# A helical minibinder against elongation factor Ts

The surface covered by the binder combined a helix rich in methionine and alanine, the strands beside it, and several polar loops. It belonged to elongation factor Ts from Chloroflexota, possibly to a single domain of that protein. The structures and binding effects described here were computed, and only experiments could confirm them.

Target sequence: MAVDVKLVRDLRDQTGAGIMDCKEALEKSDGDMEKAIQALREKGVASATKRVGKDTNEGVIETYLHTGGRVGAMVELGCETDFVARTEEFRKLAHDICMQVAAMGPVYVEADEIEEGDDRPPAQIVLMLQPYIKNNSSSVGEMVRELAGKVGENIKVVRFTRLAVGE

Starting sequence of the 82-residue binder: QADILEEILEYLEQQLEDYLEMLRELNELWRRRERRRRRRGRRSGAEEEEEEEDEFAFEIMRKIYKLQQKIEYVKKMMREQQ

Modelled complex:
């Protein structure tokens, strides 16, 4: 029986169990959420998973081209599973980071990438340190970590590119 | 000549702060609206409204970016006058 992705997501949100364990539990329970929750507990699959440092082999490529076609960007936003990659919240973050890159022209993703001799303020040239467009009291990095905490997966800005006419 | 550069820098920094304040005000409006949407759902026409607001925020951010470039240039000129 094919399992509805929405049910798997809901089970994961409620239990904190791994996505594949949630899928298997729902398959064995014919989509019954209460039975799936109990099945996870009976298996003893307790996920005390530390997500920091986990590889991000899924994700999306997102683009932004500003009105008028004179500045734009492309961003790879990584996550651990295709399930998270398909969510509206993940795609919205990727889009907003594209807008950030196009508007604010960062040079590096992370602070440890700064080349020796580059004395420009890190908060201007490092994407993860820039004040975020949709919440200027937080950095882009803080917003990425906030979503990562919410979805229970590592999320990473892998790379970006920016083009602006005449720059 | 140093006094002129200091006056230019103060002017640019005040302009930058003005744009930053505009962005903070817009962010606060969005934050309040997002709280309402989580409780009551999204109203009709909201997507078009959001696109217009994103374009406005983008233009504010472009002003901020260009001001930051000018400020760094002026600071460099001030250092080179020693």
């Amino acid at each position: 029986m094919a399992v509805d992705v929405k049910l798997v997501r809901d089970l994961r949100d409620q239990t904190g169990a791994g996505i594949m364990d949630c899928k298997e539990a729902l398959e064995k329970s014919d989509g019954d959420m209460e039975k799936a929750i109990q099945a996870l507990r009976e298996k003893g699959v307790a996920s005390a998973t530390k997500r920091v440092g986990k590889d991000t082999n899924e994700g999306v490529i997102e683009t932004y081209l500003h009105t008028g076609g004179r500045v734009g960007a492309m961003v790879e936003l990584g996550c651990e599973t295709d399930f998270v990659a398909r969510t509206e919240e993940f795609r919205k973050l990727a889009h907003d980071i594209c807008m950030q890159v196009a508007a604010m022209g960062p040079v590096y993703v992370e602070a440890d990438e700064i080349e020796e001799g580059d004395d420009r303020p890190p908060a201007q040239i490092v994407l993860m340190l820039q004040p975020y467009i949709k919440n200027n009291s937080s950095s882009v990095g803080e917003m990425v970590r906030e979503l990562a905490g919410k979805v229970g997966e590592n999320i990473k800005v892998v790379r970006f590119t920016r083009l602006a006419v005449g720059e | 000549q140093a006094d002129i550069l200091e006056e230019i820098l103060e002017y640019l920094e005040q302009q930058l702060e003005d744009y930053l304040e505009m962005l903070r005000e817009l962010n606060e409006l969005w934050r309040r609206r997002e709280r309402r949407r989580r409780r009551r759902g999204r109203r009709s026409g909201a997507e078009e409204e959001e696109e217009e607001e994103d374009e406005f925020a983008f233009e504010i951010m472009r002003k901020i970016y260009k001001l930051q470039q000018k400020i760094e240039y002026v600071k460099k000129m001030m250092r080179e006058q020693q």

In the starting model, the binder's second helix lay across the target's Met99, Ala103 and Met104, reaching His66 on one side and Gln124 on another. Its first helix met the target loop from Ile133 to Asn136. Each step mutated the binder and compared the variant with the incumbent, the best design up to that point.

## The Met99 patch and its borders

Step 1 combined p.Leu20Ser, p.Asn27Gln and p.Glu72Ala. Leu20 had grazed the target's Asn136, Asn27 had hydrogen-bonded to the backbone of Ile133 and Asn136, and Glu72 had rested against Pro121. The predicted effect on binding was a large reduction, so the incumbent stayed. No reliable complex could be modelled. Glutamine's extra methylene may have put its amide out of register with the backbone, although either accompanying mutation could have contributed.

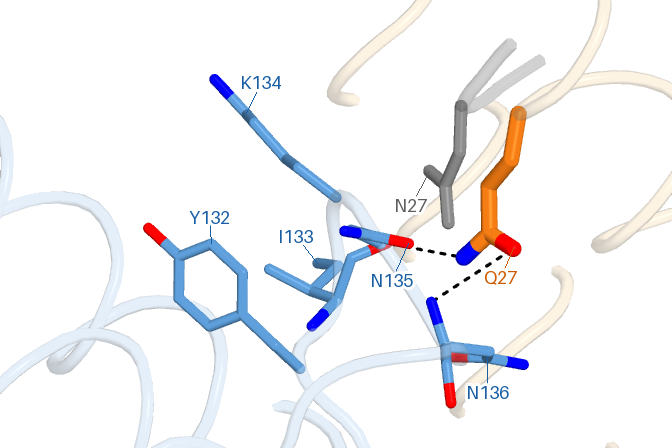
The p.Asn27Gln site beside target Ile133 to Asn136, with the old side chain gray, the new one orange and target residues blue. The close-ups each come from a single predicted structure, whose polar contacts are dashed; the text follows the consensus of the predictions, so the two can differ.

Step 2 made p.Phe58Leu alone. Phe58 had nestled among the target's Tyr64, His66, Val71, Met99, Ala102 and Ala103. Once this mutation was made, the predicted interaction was severely undermined, and the binder's position became uncertain. Leucine is hydrophobic, but it is smaller and lacks a flat ring, so it probably could not fill the same space.

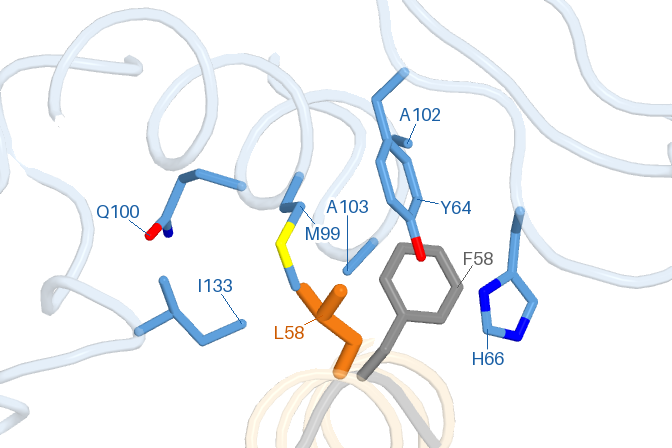
The p.Phe58Leu variant laid onto the earlier pose, near target Tyr64, His66, Met99 and Ala103.

Step 3 brought together p.Asn27Tyr, p.Glu59Asp and p.Gln68Arg. Asn27 had bonded to the target's loop backbone, Glu59 had hydrogen-bonded to His66, and Gln68 had leaned on Gln124. The calculations indicated that these mutations strongly disfavored complex formation. They yielded no dependable pose. A bulky ring at 27 and a shorter acid at 59 might each have broken hydrogen bonds, but their effects could not be separated from that of Arg68.

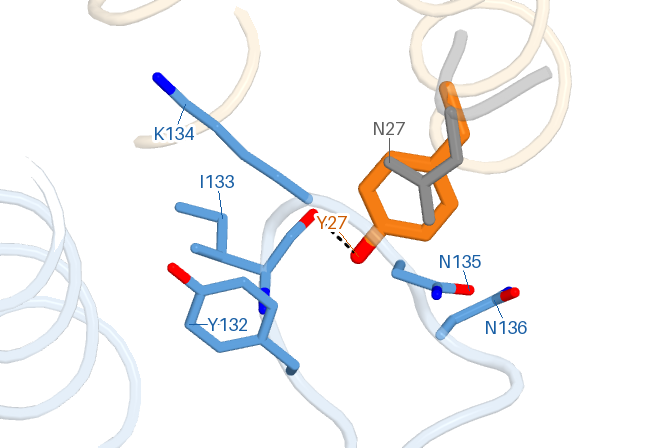
The p.Asn27Tyr site beside target Tyr132 to Asn136.

Step 4 introduced p.Leu23Arg, p.Glu59Lys and p.Glu72Leu. Leu23 had brushed the target's Ile133 and Asn136, while Glu59 had engaged His66 and Glu72 had touched Pro121. Predicted binding worsened. Arg23 hydrogen-bonded to Asn136 and Leu72 lay against the target's Arg120, but Lys59 found no lasting partner, and the binder's Asn27 lost its bond to Ile133. These losses apparently outweighed the gains, even though the binder's Asp54 no longer sat near the like-charged Asp96 of the target.

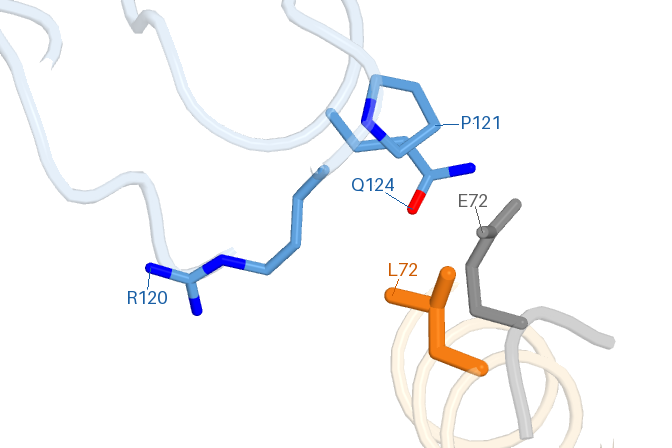
The p.Glu72Leu site with target Arg120, Pro121 and Gln124.

Step 5 paired p.Phe58Leu with p.Gln68Lys, replacing the ring in the target's Met99 patch and the amide beside its Gln124. What this did to predicted binding was to reduce it sharply. The binder could not be placed with confidence. Leu58 alone had been enough to do this, so little could be learned about Lys68.

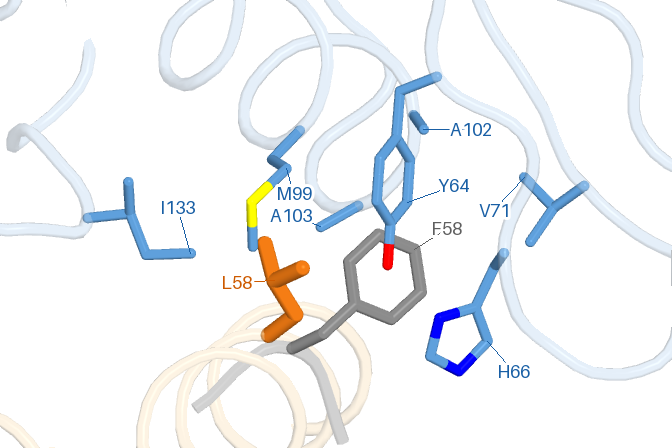
The p.Phe58Leu variant laid onto the earlier pose, among target Tyr64, Val71, Met99 and Ala103.

## The Lys134 loop and the His66 edge

Step 6 combined p.Trp30Gln and p.Glu55Asn. Trp30 had covered the target's Lys134, and Glu55 had touched His66 while hydrogen-bonding to Thr67. With both in place, the modelled interaction was about as strong as in the incumbent, which was retained. Asn55 kept both contacts, suggesting that a neutral amide could stand in for the acid. Gln30 only skimmed Lys134, but the binder's Asn27 now lay against that lysine and may have compensated.

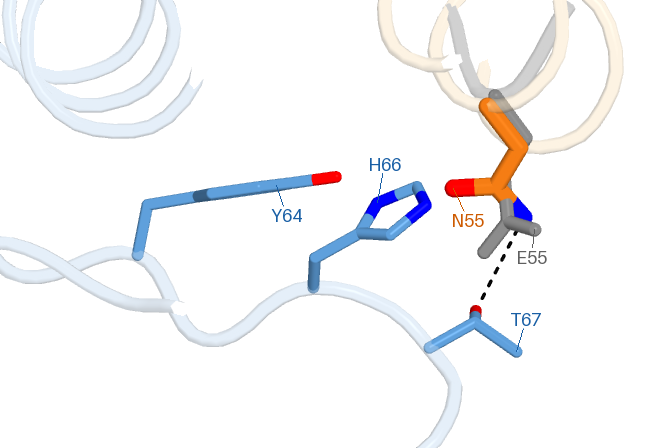
The p.Glu55Asn site with target Tyr64, His66 and Thr67.

Step 7 made p.Asn27Phe and p.Phe58Met, altering the residue bonded to the target's loop backbone and the ring seated by its Met99. The calculations indicated that complex formation was heavily disfavored, and no trustworthy arrangement emerged. Phenylalanine has no side-chain group for conventional hydrogen bonds, and flexible methionine lacks a ring's breadth. Either change might have been responsible.

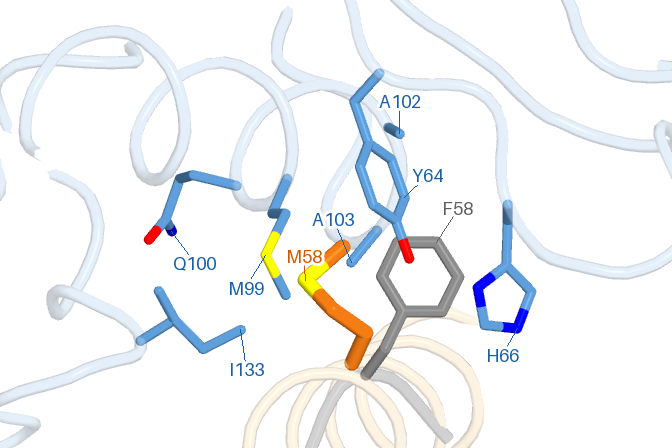
The p.Phe58Met variant laid onto the earlier pose, near target Tyr64, His66, Met99 and Ala103.

Step 8 tested p.Trp30Tyr, at the residue lying against the target's Lys134. Predicted binding held, and the incumbent remained. Tyr30 preserved the contact, as a ring can readily lie along the hydrocarbon stem of a lysine. Together with the Gln30 variant, this suggested a tolerant position with no particular need for tryptophan.

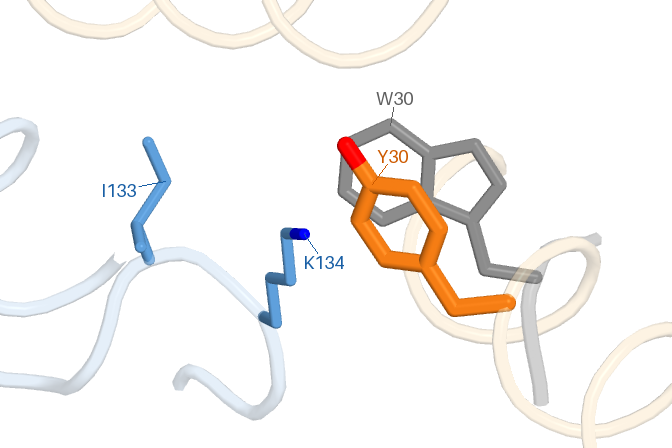
The p.Trp30Tyr site with target Ile133 and Lys134.

Step 9 comprised p.Glu59Tyr, p.Arg62Glu and p.Glu72Asp. Glu59 had bonded to the target's His66, Arg62 had only just reached Ala103, and Glu72 had met Pro121. Relative to the incumbent, predicted binding fell steeply. No credible pose was available to explain why. Losing the His66 bond and placing an acid near a nonpolar patch were both plausible causes.

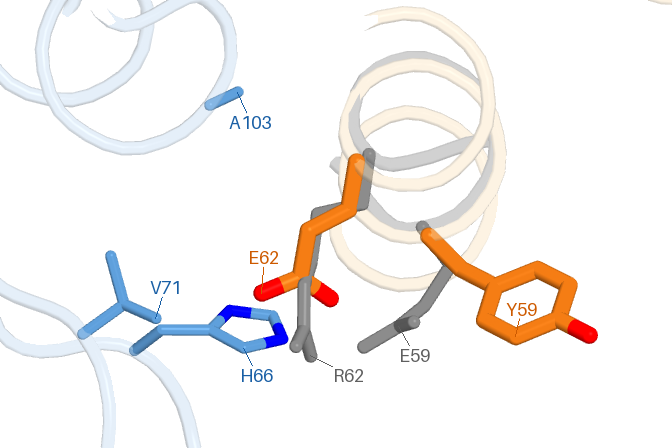
The p.Arg62Glu and p.Glu59Tyr sites with target His66, Val71 and Ala103.

Step 10 made p.Asn27Trp alone, replacing the amide bonded to the backbone of the target's Ile133 and Asn136. Once it was made, the computed interaction was weakened. Trp27 settled against Lys134, but the backbone bonds vanished, and losing the close approach of binder Asp54 to target Asp96 did not make up for them. A short amide seemed to suit this loop better than a large surface did, consistent with the earlier glutamine, tyrosine and phenylalanine variants.

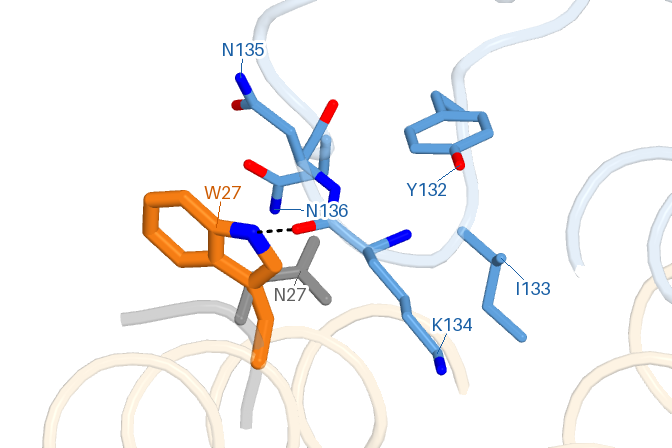
The p.Asn27Trp site beside target Tyr132 to Asn136.

## Around Ala103 and Met104

Step 11 tested p.Arg62Phe, where arginine had made only a glancing contact with the target's Ala103. The calculations indicated that this mutation favored complex formation, and the variant became the incumbent. Phe62 lay against the target's Val71 and Ala103, extending the nonpolar contact begun by Phe58 one helical turn away. The binder's Lys66 also gained a salt bridge to the target's Glu167. A ring probably suited these small hydrophobic side chains better than a charged group had.

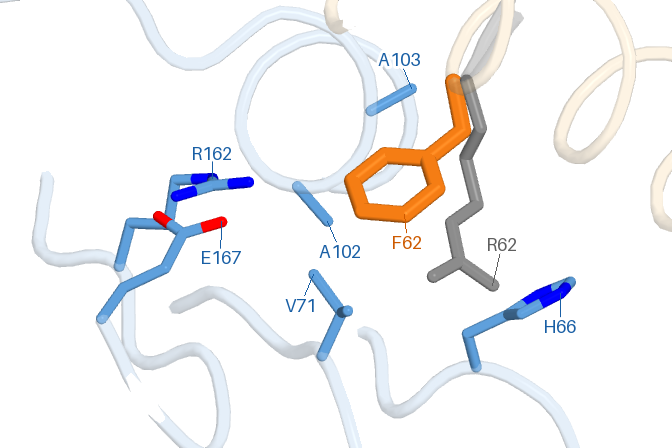
The p.Arg62Phe site with target Val71, Ala103, Arg162 and Glu167.

Step 12, built on the Phe62 design, made p.Gln68Phe at the residue resting on the target's Gln124. Predicted binding worsened. Phe68 kept that contact and added the target's Met104, so the contacts alone did not explain the result. More hydrophobic contact was evidently no guarantee of a better design.

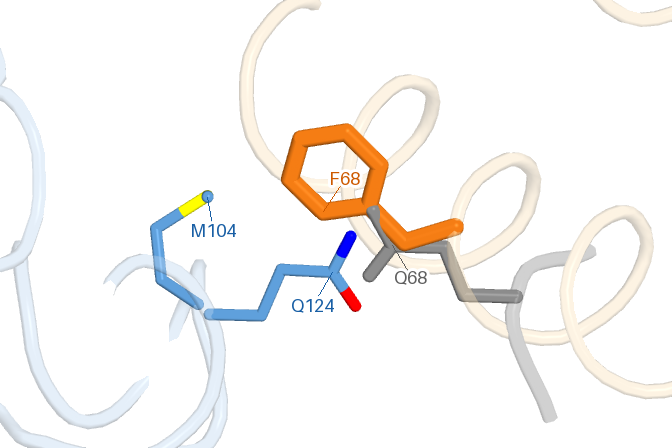
The p.Gln68Phe site with target Met104 and Gln124.

Step 13 combined p.Arg31Thr, p.Glu59Lys and p.Phe62Tyr. Arg31 had lightly touched the target's Asn135, Glu59 had lain against His66 and bonded to it, and Phe62 had covered Val71 and Ala103. The effect on predicted binding was a large reduction, with no well-defined complex. Lys59 had lacked a partner in step 4, and a tyrosine hydroxyl might have been awkward to bury, but neither mutation was isolated.

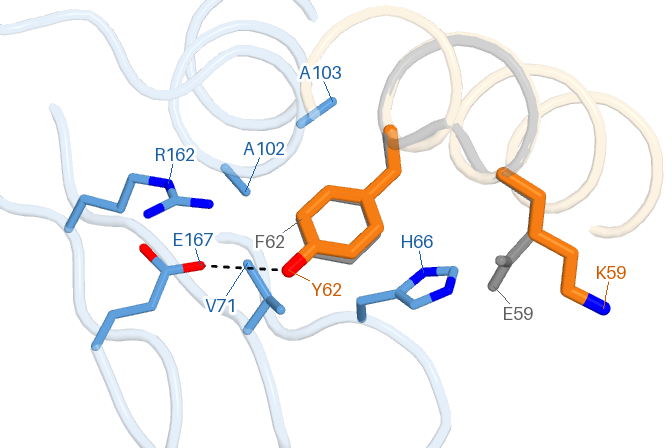
The p.Phe62Tyr and p.Glu59Lys sites with target His66, Val71 and Ala103.

Step 14 paired p.Leu23Pro with p.Phe62Asn. Leu23 now rested on the target's Asn136, and Phe62 on Val71 and Ala103. After these mutations, the predicted interaction was undermined. Pro23 still touched Asn136, and Asn62 hydrogen-bonded to the backbone of Ala103. However, the binder lost Asn27's bond to Asn136, Glu59's close fit against His66 and Lys66's salt bridge to Glu167. Proline may have distorted the first helix, while asparagine gave up the ring's nonpolar coverage.

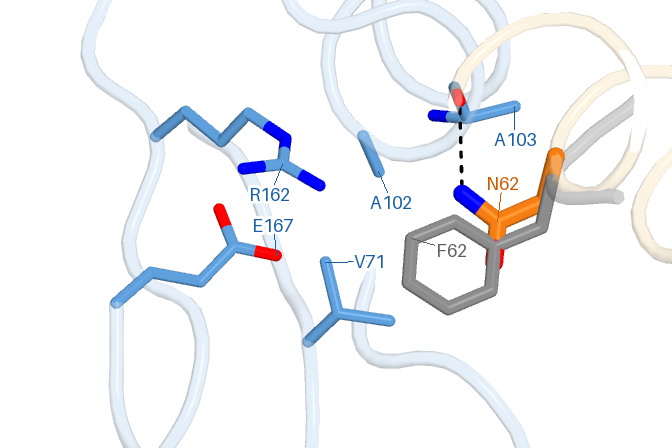
The p.Phe62Asn site with target Val71, Ala103 and Glu167.

Step 15 introduced p.Glu55Leu, p.Phe58Ile and p.Tyr65Asp. Glu55 had bonded to the target's Thr67, Phe58 had occupied the Met99 patch, and Tyr65 had covered Met104 and Gly105. The calculations indicated that this set greatly disfavored complex formation, leaving the binder's placement unresolved. Removing a hydrogen-bonding group and two rings at once offered several possible causes, including a new charge beside the nonpolar Met104.

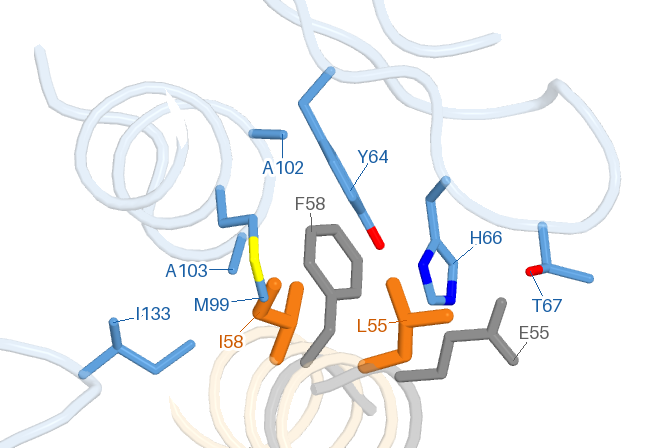
The variant with p.Phe58Ile and p.Glu55Leu laid onto the earlier pose, near target Tyr64, His66, Thr67 and Met99.

## Between Met99 and Lys134

Step 16 combined p.Tyr11Gly, p.Asp54Glu and p.Glu72Asn. Tyr11 had made no persistent contact with the target. Asp54 had touched the target's Met99 and formed a salt bridge with Lys134, close to the like-charged Asp96, while Glu72 had rested on Pro121. Predicted binding improved, and all three mutations passed into the new incumbent.

Glu54 formed salt bridges with both Lys92 and Lys134 of the target and lay against Met99 and Lys134, though it remained near Asp96. Asn72 hydrogen-bonded to Gln124, and Gly11 made no steady contact. The longer acid's reach and the new hydrogen bond were both plausible contributors, but neither could be credited alone.

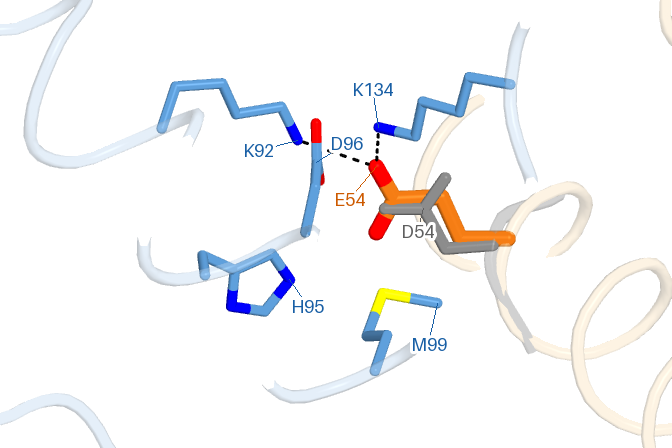
The p.Asp54Glu site with target Lys92, His95, Asp96, Met99 and Lys134.

Step 17 applied p.Glu55Thr, p.Phe58Leu and p.Gln68Asp to that incumbent. The old residues had engaged the target's Thr67, its Met99 patch and its Gln124, respectively. What the variant did to predicted binding was to reduce it greatly. Leu58 touched Tyr64, Met99, Ala103 and Ile133, but missed His66, Val71 and Ala102. Thr55 lost the bond to Thr67, while Asp68 still met Gln124. The incomplete filling by leucine offered a likely explanation for step 2, although here the other mutations may have added to the loss.

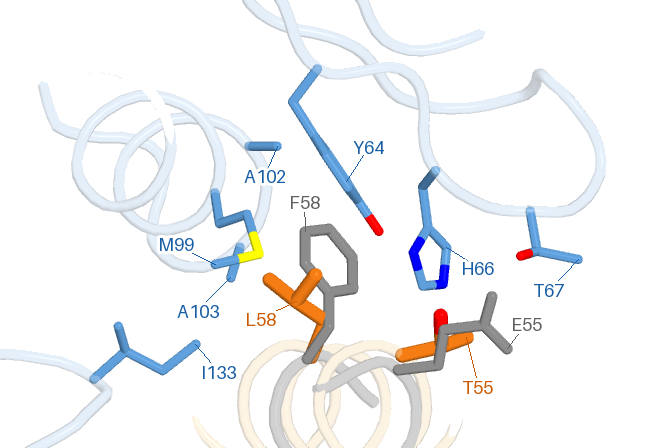
The p.Phe58Leu and p.Glu55Thr sites with target Tyr64, His66, Thr67 and Met99.

Step 18 paired p.Asp18Ala with p.Ala57Met. Asp18 had had no regular partner on the target, and in this incumbent Ala57 only grazed Ile133. Once both were made, the predicted interaction was strengthened, and the variant became the incumbent. Met57 reached the target's Lys134, probably supplying nonpolar contact along its stem. Ala18 stayed clear of the interface, but alanine favors helices and may have helped indirectly.

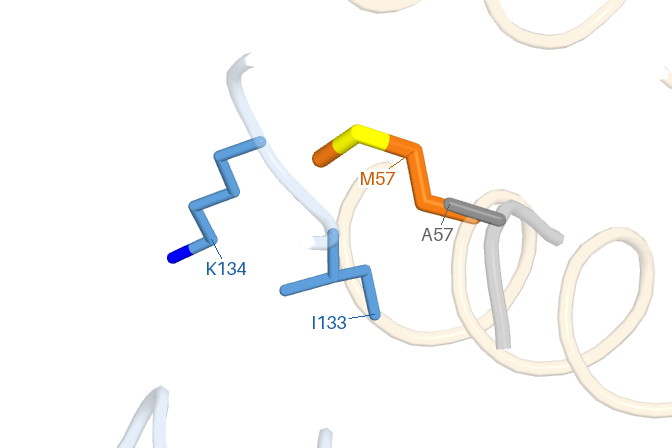
The p.Ala57Met site with target Ile133 and Lys134.

## The interface as a whole

The best design came from step 18 and carried p.Tyr11Gly, p.Asp18Ala, p.Asp54Glu, p.Ala57Met, p.Arg62Phe and p.Glu72Asn. It was predicted to bind far better than the starting design, with a confidently modelled interface.

Final sequence: QADILEEILEGLEQQLEAYLEMLRELNELWRRRERRRRRRGRRSGAEEEEEEEEEFMFEIMFKIYKLQQKINYVKKMMREQQ

In this model, Glu54 hydrogen-bonded to the target's His95 and kept its salt bridge to Lys134, though not the one to Lys92. Phe62 retained its contact with Ala103, and the binder's Arg42 paired with the target's Glu88.

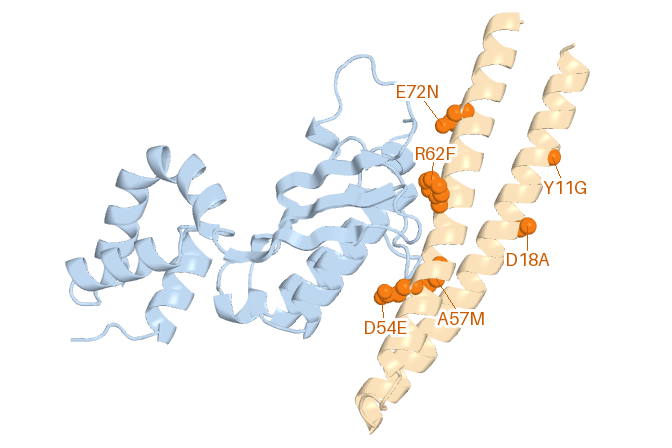
The final complex, with the target pale blue, the binder pale orange and side chains differing from the start as orange spheres.

The predictions favored a hydrophobic center built on phenylalanines at binder positions 58 and 62, covering the target's patch around Met99 and Ala103. Met61 and Tyr65 continued this surface over the target's Met104, although neither was tested alone. At the border, the predictions favored a short amide at 27 for the loop backbone, glutamate at 59 for His66, a hydrogen-bonding glutamate or asparagine at 55 for Thr67, and glutamine at 68 beside Gln124. Glu54 and Met57 against the target's Lys134, and Asn72 by its Gln124, were favored as parts of combinations. Position 30 was tolerant.

The changes to avoid, on these predictions, were aliphatic side chains at 58 and bulky rings at 27 or 68. Polar replacements for Phe62 and substitutions for Glu59 also fared poorly, though only alongside other mutations. Added bulk was favored where it covered nonpolar surface and left the surrounding hydrogen bonds intact.